Designing an antibody against a bacterial helix-turn-helix regulator

A glycine, the one residue of the site with no side chain, sat in a loop between two lysine-bearing helices. It belonged to the target, a bacterial helix-turn-helix transcriptional regulator, and facing it was an antibody Fv. All structures and binding outcomes here were computed, not measured.

Target sequence: MNLAKLRGVLAEKGITQRELAKKLGLTTKSVNAKLNGRCKISVDEAASMSKILELKEPSRIFFD

Starting antibody: VH: QVQLVQSGAEVKKPGASVKVSCKASGYTFTDYFMHWVRQAPGQGLEWMGYILPKDGFKKYNEKFKGKATMTSDTSASTAYMELSSLRSDDTAVYYCARNLSEEDPALAYWGQGTTVTVSS VL: DIVMTQSPSTLSASVGDRVTITCKASQSVLDDLAWYQQKPGKAPKLLISDATSLQSGVPSRFSGSGSGTEFTLTISSLQPDDFATYFCQQYNSLPWTFGQGTKLEIK

Predicted complex (target, then binder):
């Protein structure tokens, strides 16, 4: 899992962690922890993030 | 005053489908997630998924993928859940529920529940 | 999926008792935990969000504590209206998961 690339996509798109949390239905605390490697990102969350962020190659971020 | 009013009880045969509605009032329908939760007789609660009516973004619990289809009608402030290919173990009460706030996903507002009974 | 395990499954108590229900998560859910009360034939009612935040209109005898993997719901002085089933629920990780419930019965 490449959290640096994931955070880079947020920065590129101008999407805050708070905005991502709202779109995912998670707390900002949990998204911050996940993006900084303190909590795991589930498969379901990775899929949702890929849709929300319109990721071109989600496997390069989440593996597979 | 937030209200979620669900459609009435349904009795179905195996193989049929059912569409449960949840009409929302008292808030901006498009700004909050609508969740669906099921409760089989004498059992606990299971989260089925959510939809954000603003853009139709949705996420299913994997165990209900292919079984449940969630949609919404923003002009009617109504969320829907369709269950397909019904089996007897789909017999349950189905609830719609809304998150507390944009900052707190806890399920603060619940519909009254819709009982779906699947029997031959 | 995060497994939420409640204990005890059934609890018998008398009016006026202090009651404690425990919820354990199979991995950290931070403070992303809710408690619900459900009476027969009714929808669940949110009591506590964010592990400790008491909801408006919920009696102050209810309180929540804990973080990470271990959480407690406490009723400081049990009233007849508190006879119900209680569920914890995590909203840290998709899919959301509930505990199996604790049935509180009055002696």
């Amino acid at each position: 899992m490449n959290l640096a690339k994931l955070r880079g996509v947020l920065a590129e798109k101008g999407i805050t962690q708070r905005e991502l949390a709202k779109k995912l239905g998670l707390t900002t605390k949990s998204v911050n922890a996940k993006l900084n490697g303190r909590c795991k990102i589930s498969v379901d969350e990775a899929a949702s993030m890929s849709k929300i962020l319109e990721l071109k190659e989600p496997s390069r971020i989440f593996f597979d | 005053q937030v209200q979620l009013v669900q459609s009435g009880a349904e009795v179905k045969k195996p193989g049929a489908s059912v569409k449960v509605s949840c009409k929302a009032s008292g808030y901006t329908f498009t700004d909050y997630f609508m969740h669906w939760v099921r409760q089989a007789p004498g059992q606990g609660l299971e989260w089925m998924g959510y939809i954000l009516p603003k853009d139709g973004f949705k996420k299913y619990n994997e165990k209900f993928k292919g079984k449940a289809t969630m949609t919404s009608d923003t002009s009617a402030s109504t969320a829907y859940m369709e269950l397909s290919s019904l089996r007897s173990d789909d017999t349950a009460v189905y609830y719609c529920a809304r998150n507390l706030s944009e900052e707190d996903p806890a399920l603060a507002y619940w519909g009254q529940g819709t009982t779906v009974t699947v029997s031959s | 999926d995060i497994v939420m395990t409640q204990s005890p499954s059934t609890l018998s108590a008398s009016v006026g008792d202090r009651v404690t229900i425990t919820c354990k998560a199979s991995q950290s859910v931070l403070d992303d935990l809710a408690w619900y009360q459900q009476k027969p034939g009714k929808a669940p009612k949110l009591l506590i969000s964010d592990a400790t935040s008491l909801q408006s209109g919920v009696p102050s005898r209810f309180s929540g504590s804990g973080s990470g993997t271990e959480f407690t719901l406490t009723i400081s002085s049990l009233q007849p209206d508190d006879f119900a089933t209680y569920f914890c629920q995590q909203y840290n990780s998709l899919p959301w998961t509930f505990g199996q419930g604790t049935k509180l019965e009055i002696k």

HC and LC mark the antibody's heavy and light chain residues, numbered sequentially along each chain; unmarked residues are the target's. Initially, HC P105 lay against the loop of G25, L26 and T27. Acidic antibody residues paired with R18, K22 and K29, while HC K59 paired with D44.

1. Introducing HC P105→N and LC N92→D lowered predicted affinity relative to the start, which remained the working design. The proline had covered the glycine loop, and the asparagine's backbone had hydrogen-bonded to K34. The mutant could not be placed reliably, so lost loop packing was only a possible cause.

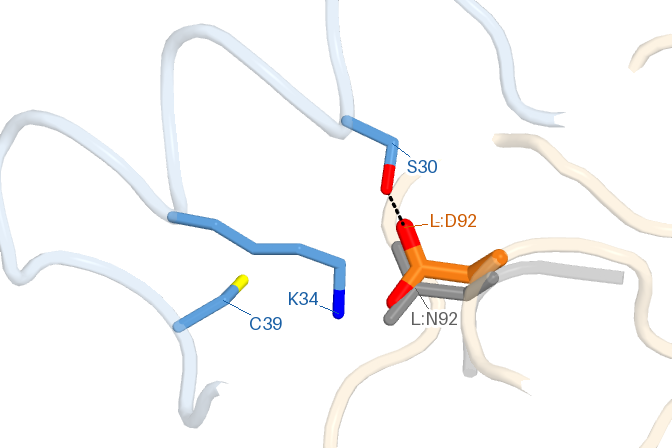
LC N92→D is shown near S30, K34 and C39, with the old side chain gray, the new one orange and target residues blue. Dashes in these pictures mark polar contacts in a single prediction; the discussion ignores those that don't recur across predictions.

2. HC P105→T with LC S93→Q and LC W96→V amounted to a predicted downgrade and was dropped. Besides the proline, it replaced a serine bonded to K34 and a tryptophan grazing G25 and L26. No dependable complex emerged to show which change mattered.

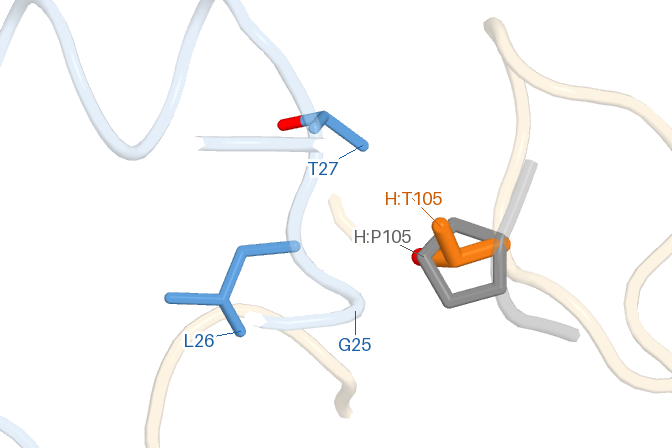
HC P105→T is shown beside G25, L26 and T27.

3. The mutant with LC N92→L, LC S93→D and LC L94→S was expected to bind much like the working design, which stayed unchanged. Within CDR-L3, the new leucine kept the backbone bond to K34 and added packing against S30, K34 and C39. The aspartate bonded to S42 but approached the like-charged E45, while the serine lost backbone bonds to both. Gains and losses may have cancelled.

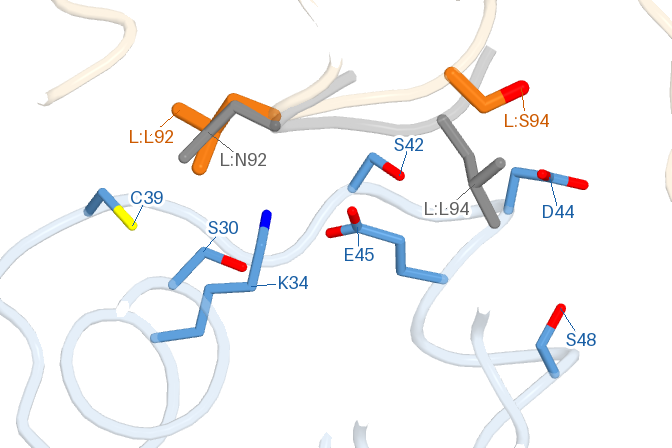
LC N92→L and LC L94→S are shown with S30, K34, C39, S42 and E45.

4. With HC E103→I, LC D32→N and LC Y91→Q, computed affinity fell, and none was kept. The original residues had supplied a salt bridge to R18, plus a hydrogen bond and packing at T27. Isoleucine could not replace the charge pair, but the model was too uncertain to reveal new contacts.

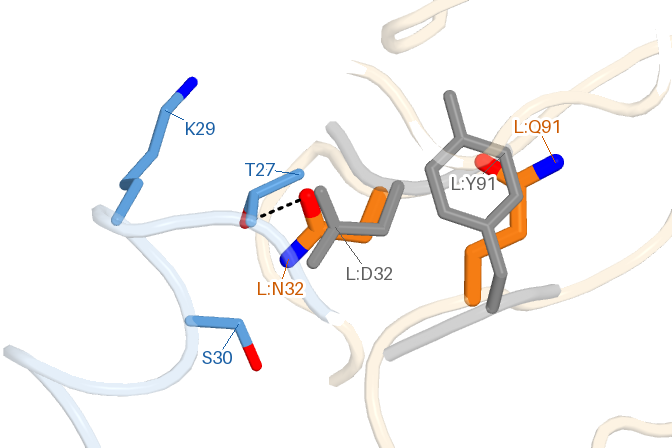
LC D32→N and LC Y91→Q are shown near T27, K29 and S30.

5. Introducing HC N99→H, HC E103→D and LC L94→H raised predicted affinity, and all three entered the working design. HC position 99 made no lasting contact before or after, and the shorter acid still paired with R18. LC H94 lost the backbone bond to S42 but reached L24, packing there and bonding to its backbone. That reach may have helped, though no mutation was tested alone.

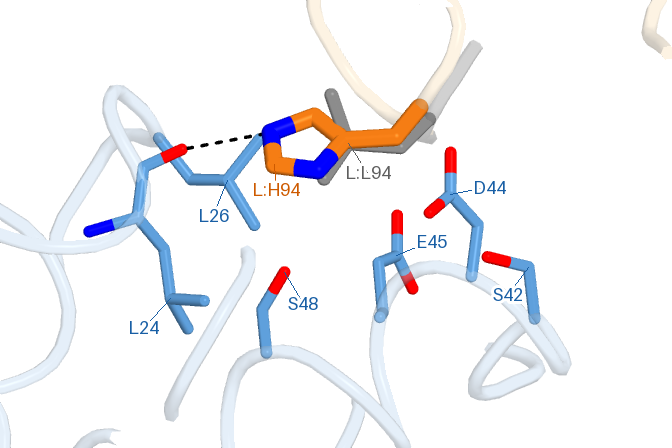
LC L94→H is shown among L24, L26, S42 and E45.

6. HC Y50→D with LC D32→Y and LC N92→E was a large predicted downgrade and was discarded. HC Y50 had bonded to the backbone of K23 and L24, LC D32 to T27, and the LC N92 backbone to K34. Aspartate probably lacked the tyrosine's reach, but no trustworthy structure confirmed this.

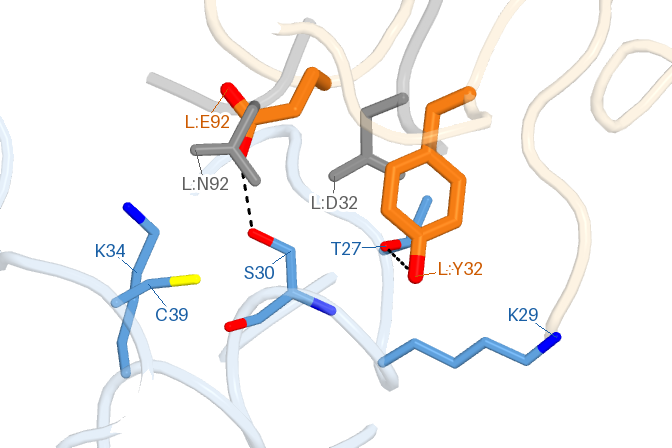
LC N92→E and LC D32→Y are shown with T27, K29, S30 and K34.

7. The mutant with LC L30→G and LC P95→K was expected to bind less avidly and was set aside. The leucine had rested against S30, while the proline only brushed D44. Adding glycine and removing proline can both loosen loops, a tentative explanation because the mutant's placement was uncertain.

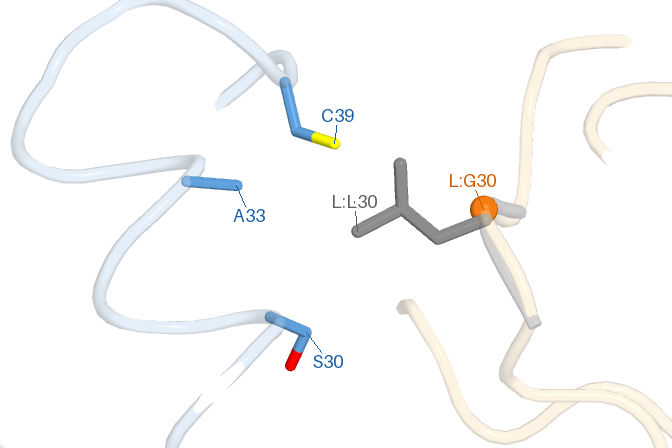
LC L30→G is shown beside S30, A33 and C39.

8. With LC D31→E and LC H94→I, computed affinity increased, and both were carried forward. The longer acid kept the salt bridge to K29. Isoleucine gave up L24, packed against L26, D44 and E45, and restored the backbone bond to S42. A better seating of CDR-L3 seemed plausible, although the glutamate could have shared the credit.

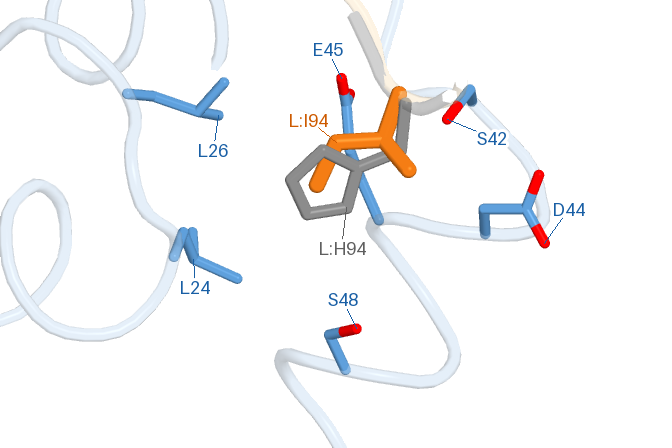
LC H94→I is shown among L24, L26, S42, D44 and E45.

9. Introducing LC I94→T alone sharply lowered predicted affinity, so isoleucine stayed. Threonine gained a hydrogen bond to D44 but lost the packing against L26, D44 and E45 and the backbone bond to S42. Both side chains are beta-branched, which suggested that isoleucine's extra nonpolar bulk was worth more here than a hydroxyl.

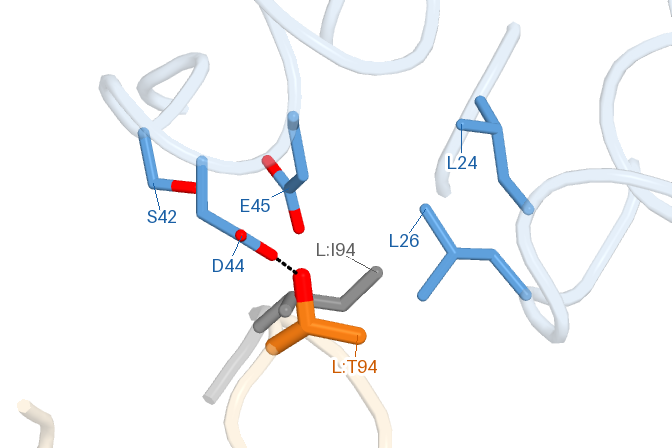
LC I94→T is shown with L26, S42, D44 and E45.

10. HC F33→H was a large predicted upgrade and joined the working design. In CDR-H1, phenylalanine had lain against K23 and G25. Histidine kept the K23 packing and hydrogen-bonded to its backbone, which a phenyl ring cannot do. HC L52, HC D55 and HC F57 also engaged K23, while LC I94 lost touch with L26. The polar ring apparently helped gather the heavy chain around this lysine.

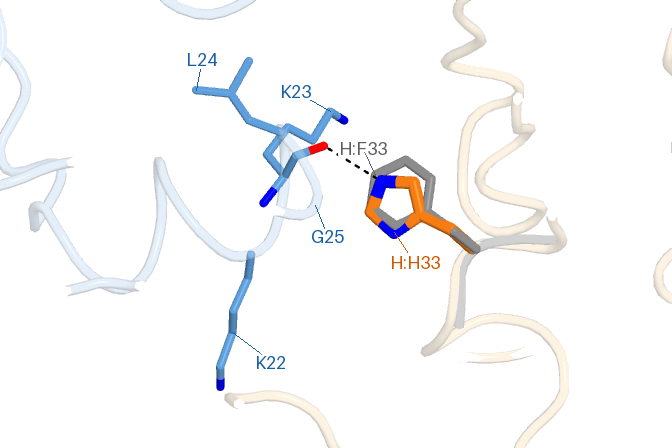
HC F33→H is shown beside K22, K23, L24 and G25.

11. The HC F57→I mutant was expected to bind about as well as the working design and was not adopted. Either side chain at this CDR-H2 position rested against K23 and I52, suggesting that nonpolar contact sufficed without an aromatic ring.

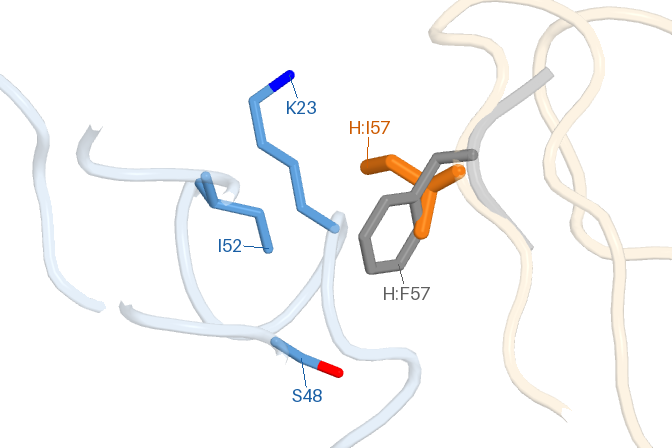
HC F57→I is shown near K23, S48 and I52.

12. With HC F57→T, LC S93→Q and LC I94→R, computed affinity dropped steeply, and the mutant was rejected. Threonine lost K23 and I52, and glutamine traded a bond to E45 for packing against S42. Arginine gained a salt bridge to D44 and a bond to S48 but lost the backbone bonds to S42 and E45. HC H33 also left K23, so the new charge pair seemed poor compensation.

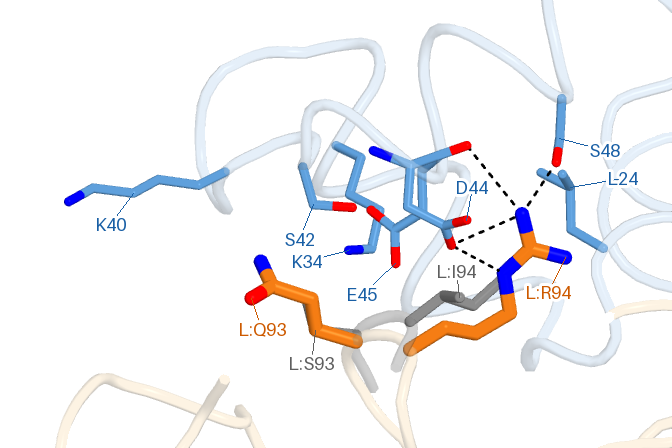
LC I94→R and LC S93→Q are shown with S42, D44, E45 and S48.

13. Introducing LC D50→I left predicted affinity about level, and the aspartate was retained. Its salt bridge from CDR-L2 to K29 vanished with no contact in return. Perhaps LC E31, which also paired with K29, made it dispensable.

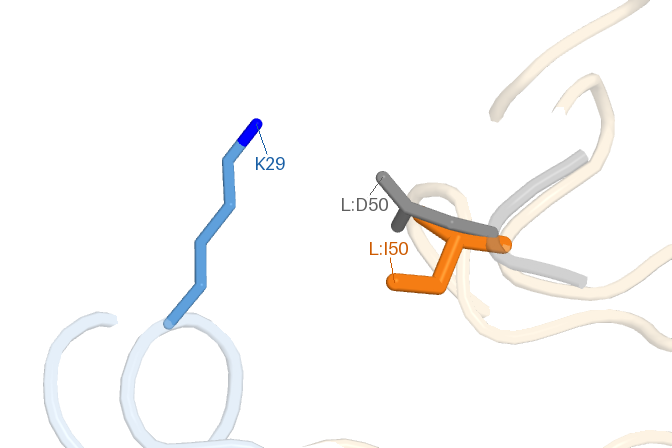
LC D50→I is shown near K29.

14. HC H33→A with LC E31→D was a severe predicted downgrade and went no further. Alanine lost both the packing and the hydrogen bond at K23, and the shorter acid lost K29. Because aspartate had reached K29 in earlier designs, the missing histidine was the likelier cause, though this was not isolated.

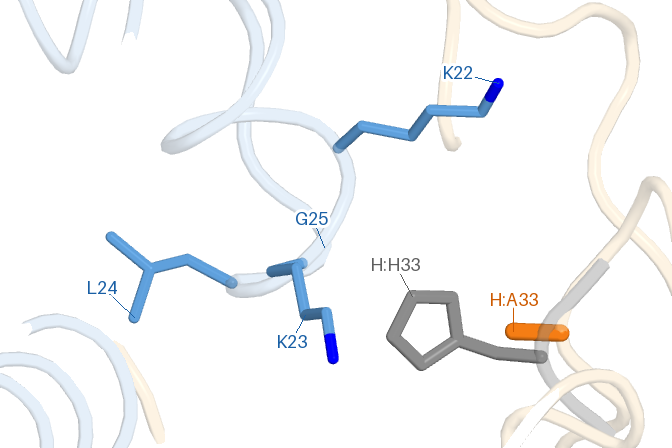
HC H33→A is shown beside K22, K23, L24 and G25.

15. The mutant with HC H99→L, HC D103→E and LC I94→N was expected to bind far less avidly and was dropped. Leucine lost only a glancing contact with G25, and glutamate still paired with R18. Asparagine kept both backbone bonds but stopped packing against D44. These modest changes did not readily explain so large a loss.

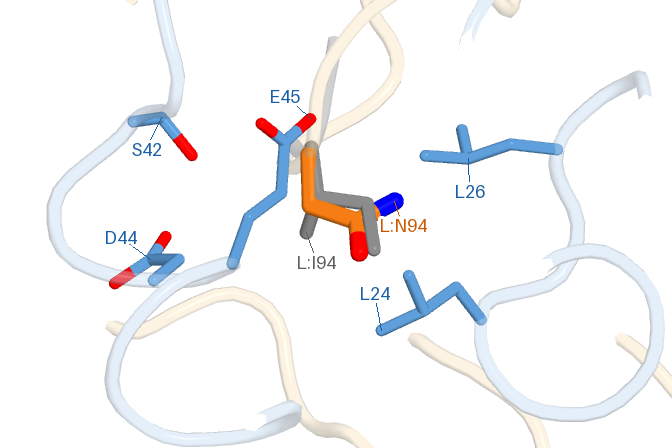
LC I94→N is shown among L26, S42, D44 and E45.

16. With HC E102→L, computed affinity roughly stayed put, as did the working design. This CDR-H3 glutamate had packed against K22 and formed a salt bridge with it, whereas leucine hardly reached it. The pairing may have barely repaid the cost of taking water from two charges.

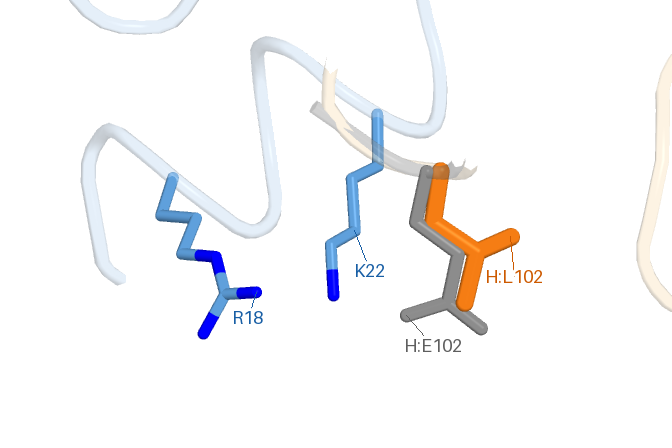
HC E102→L is shown near R18 and K22.

17. Introducing HC L52→Y and LC D32→T kept predicted affinity about the same, and neither was adopted. Tyrosine lay against K23 as leucine had. Threonine lost the hydrogen bond to T27, but a new one between LC N92 and S30 may have offset that.

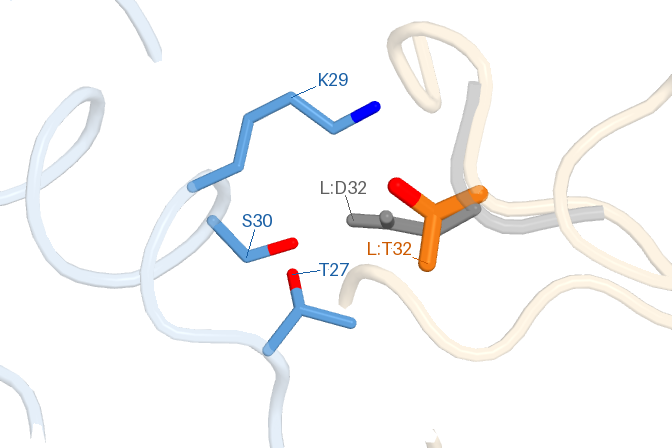
LC D32→T is shown with T27, K29 and S30.

The best design overall carried HC F33→H, HC N99→H, HC E103→D, LC D31→E and LC L94→I, and was predicted to bind far better than the start.

Final antibody: VH: QVQLVQSGAEVKKPGASVKVSCKASGYTFTDYHMHWVRQAPGQGLEWMGYILPKDGFKKYNEKFKGKATMTSDTSASTAYMELSSLRSDDTAVYYCARHLSEDDPALAYWGQGTTVTVSS VL: DIVMTQSPSTLSASVGDRVTITCKASQSVLEDLAWYQQKPGKAPKLLISDATSLQSGVPSRFSGSGSGTEFTLTISSLQPDDFATYFCQQYNSIPWTFGQGTKLEIK

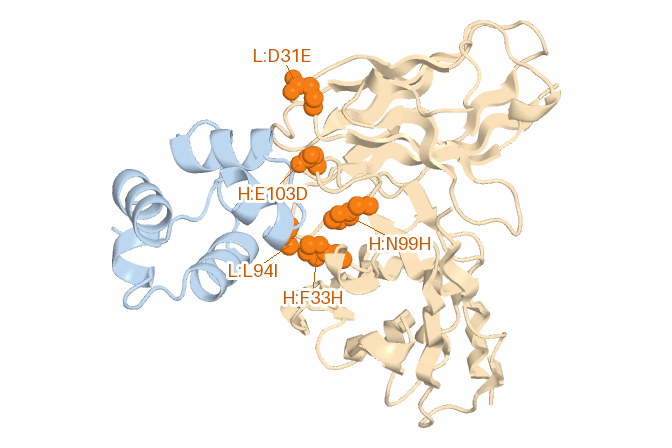
The final complex is shown with the target pale blue, the antibody pale orange and side chains that differ from the start as orange spheres.

The predictions favored two anchors. One was histidine at HC 33, a ring able both to pack against K23 and to bond to its backbone. The other was isoleucine at LC 94, with nonpolar bulk against D44 and E45 and backbone bonds to S42 and E45. Threonine there was costly alone, and arginine and asparagine appeared in much poorer mutants, although serine and histidine had been tolerated in earlier combinations.

Around these anchors, the favored design kept proline at HC 105 on the glycine loop, tyrosine at HC 50 on L24, nonpolar side chains at HC 57 and LC 30, and acids facing R18 and K29, mostly on the weaker evidence of combined mutations. The salt bridges from LC D50 and HC E102 were each expendable. Above all, the predictions argued against shrinking either anchor or trading its close fit for an extra polar contact.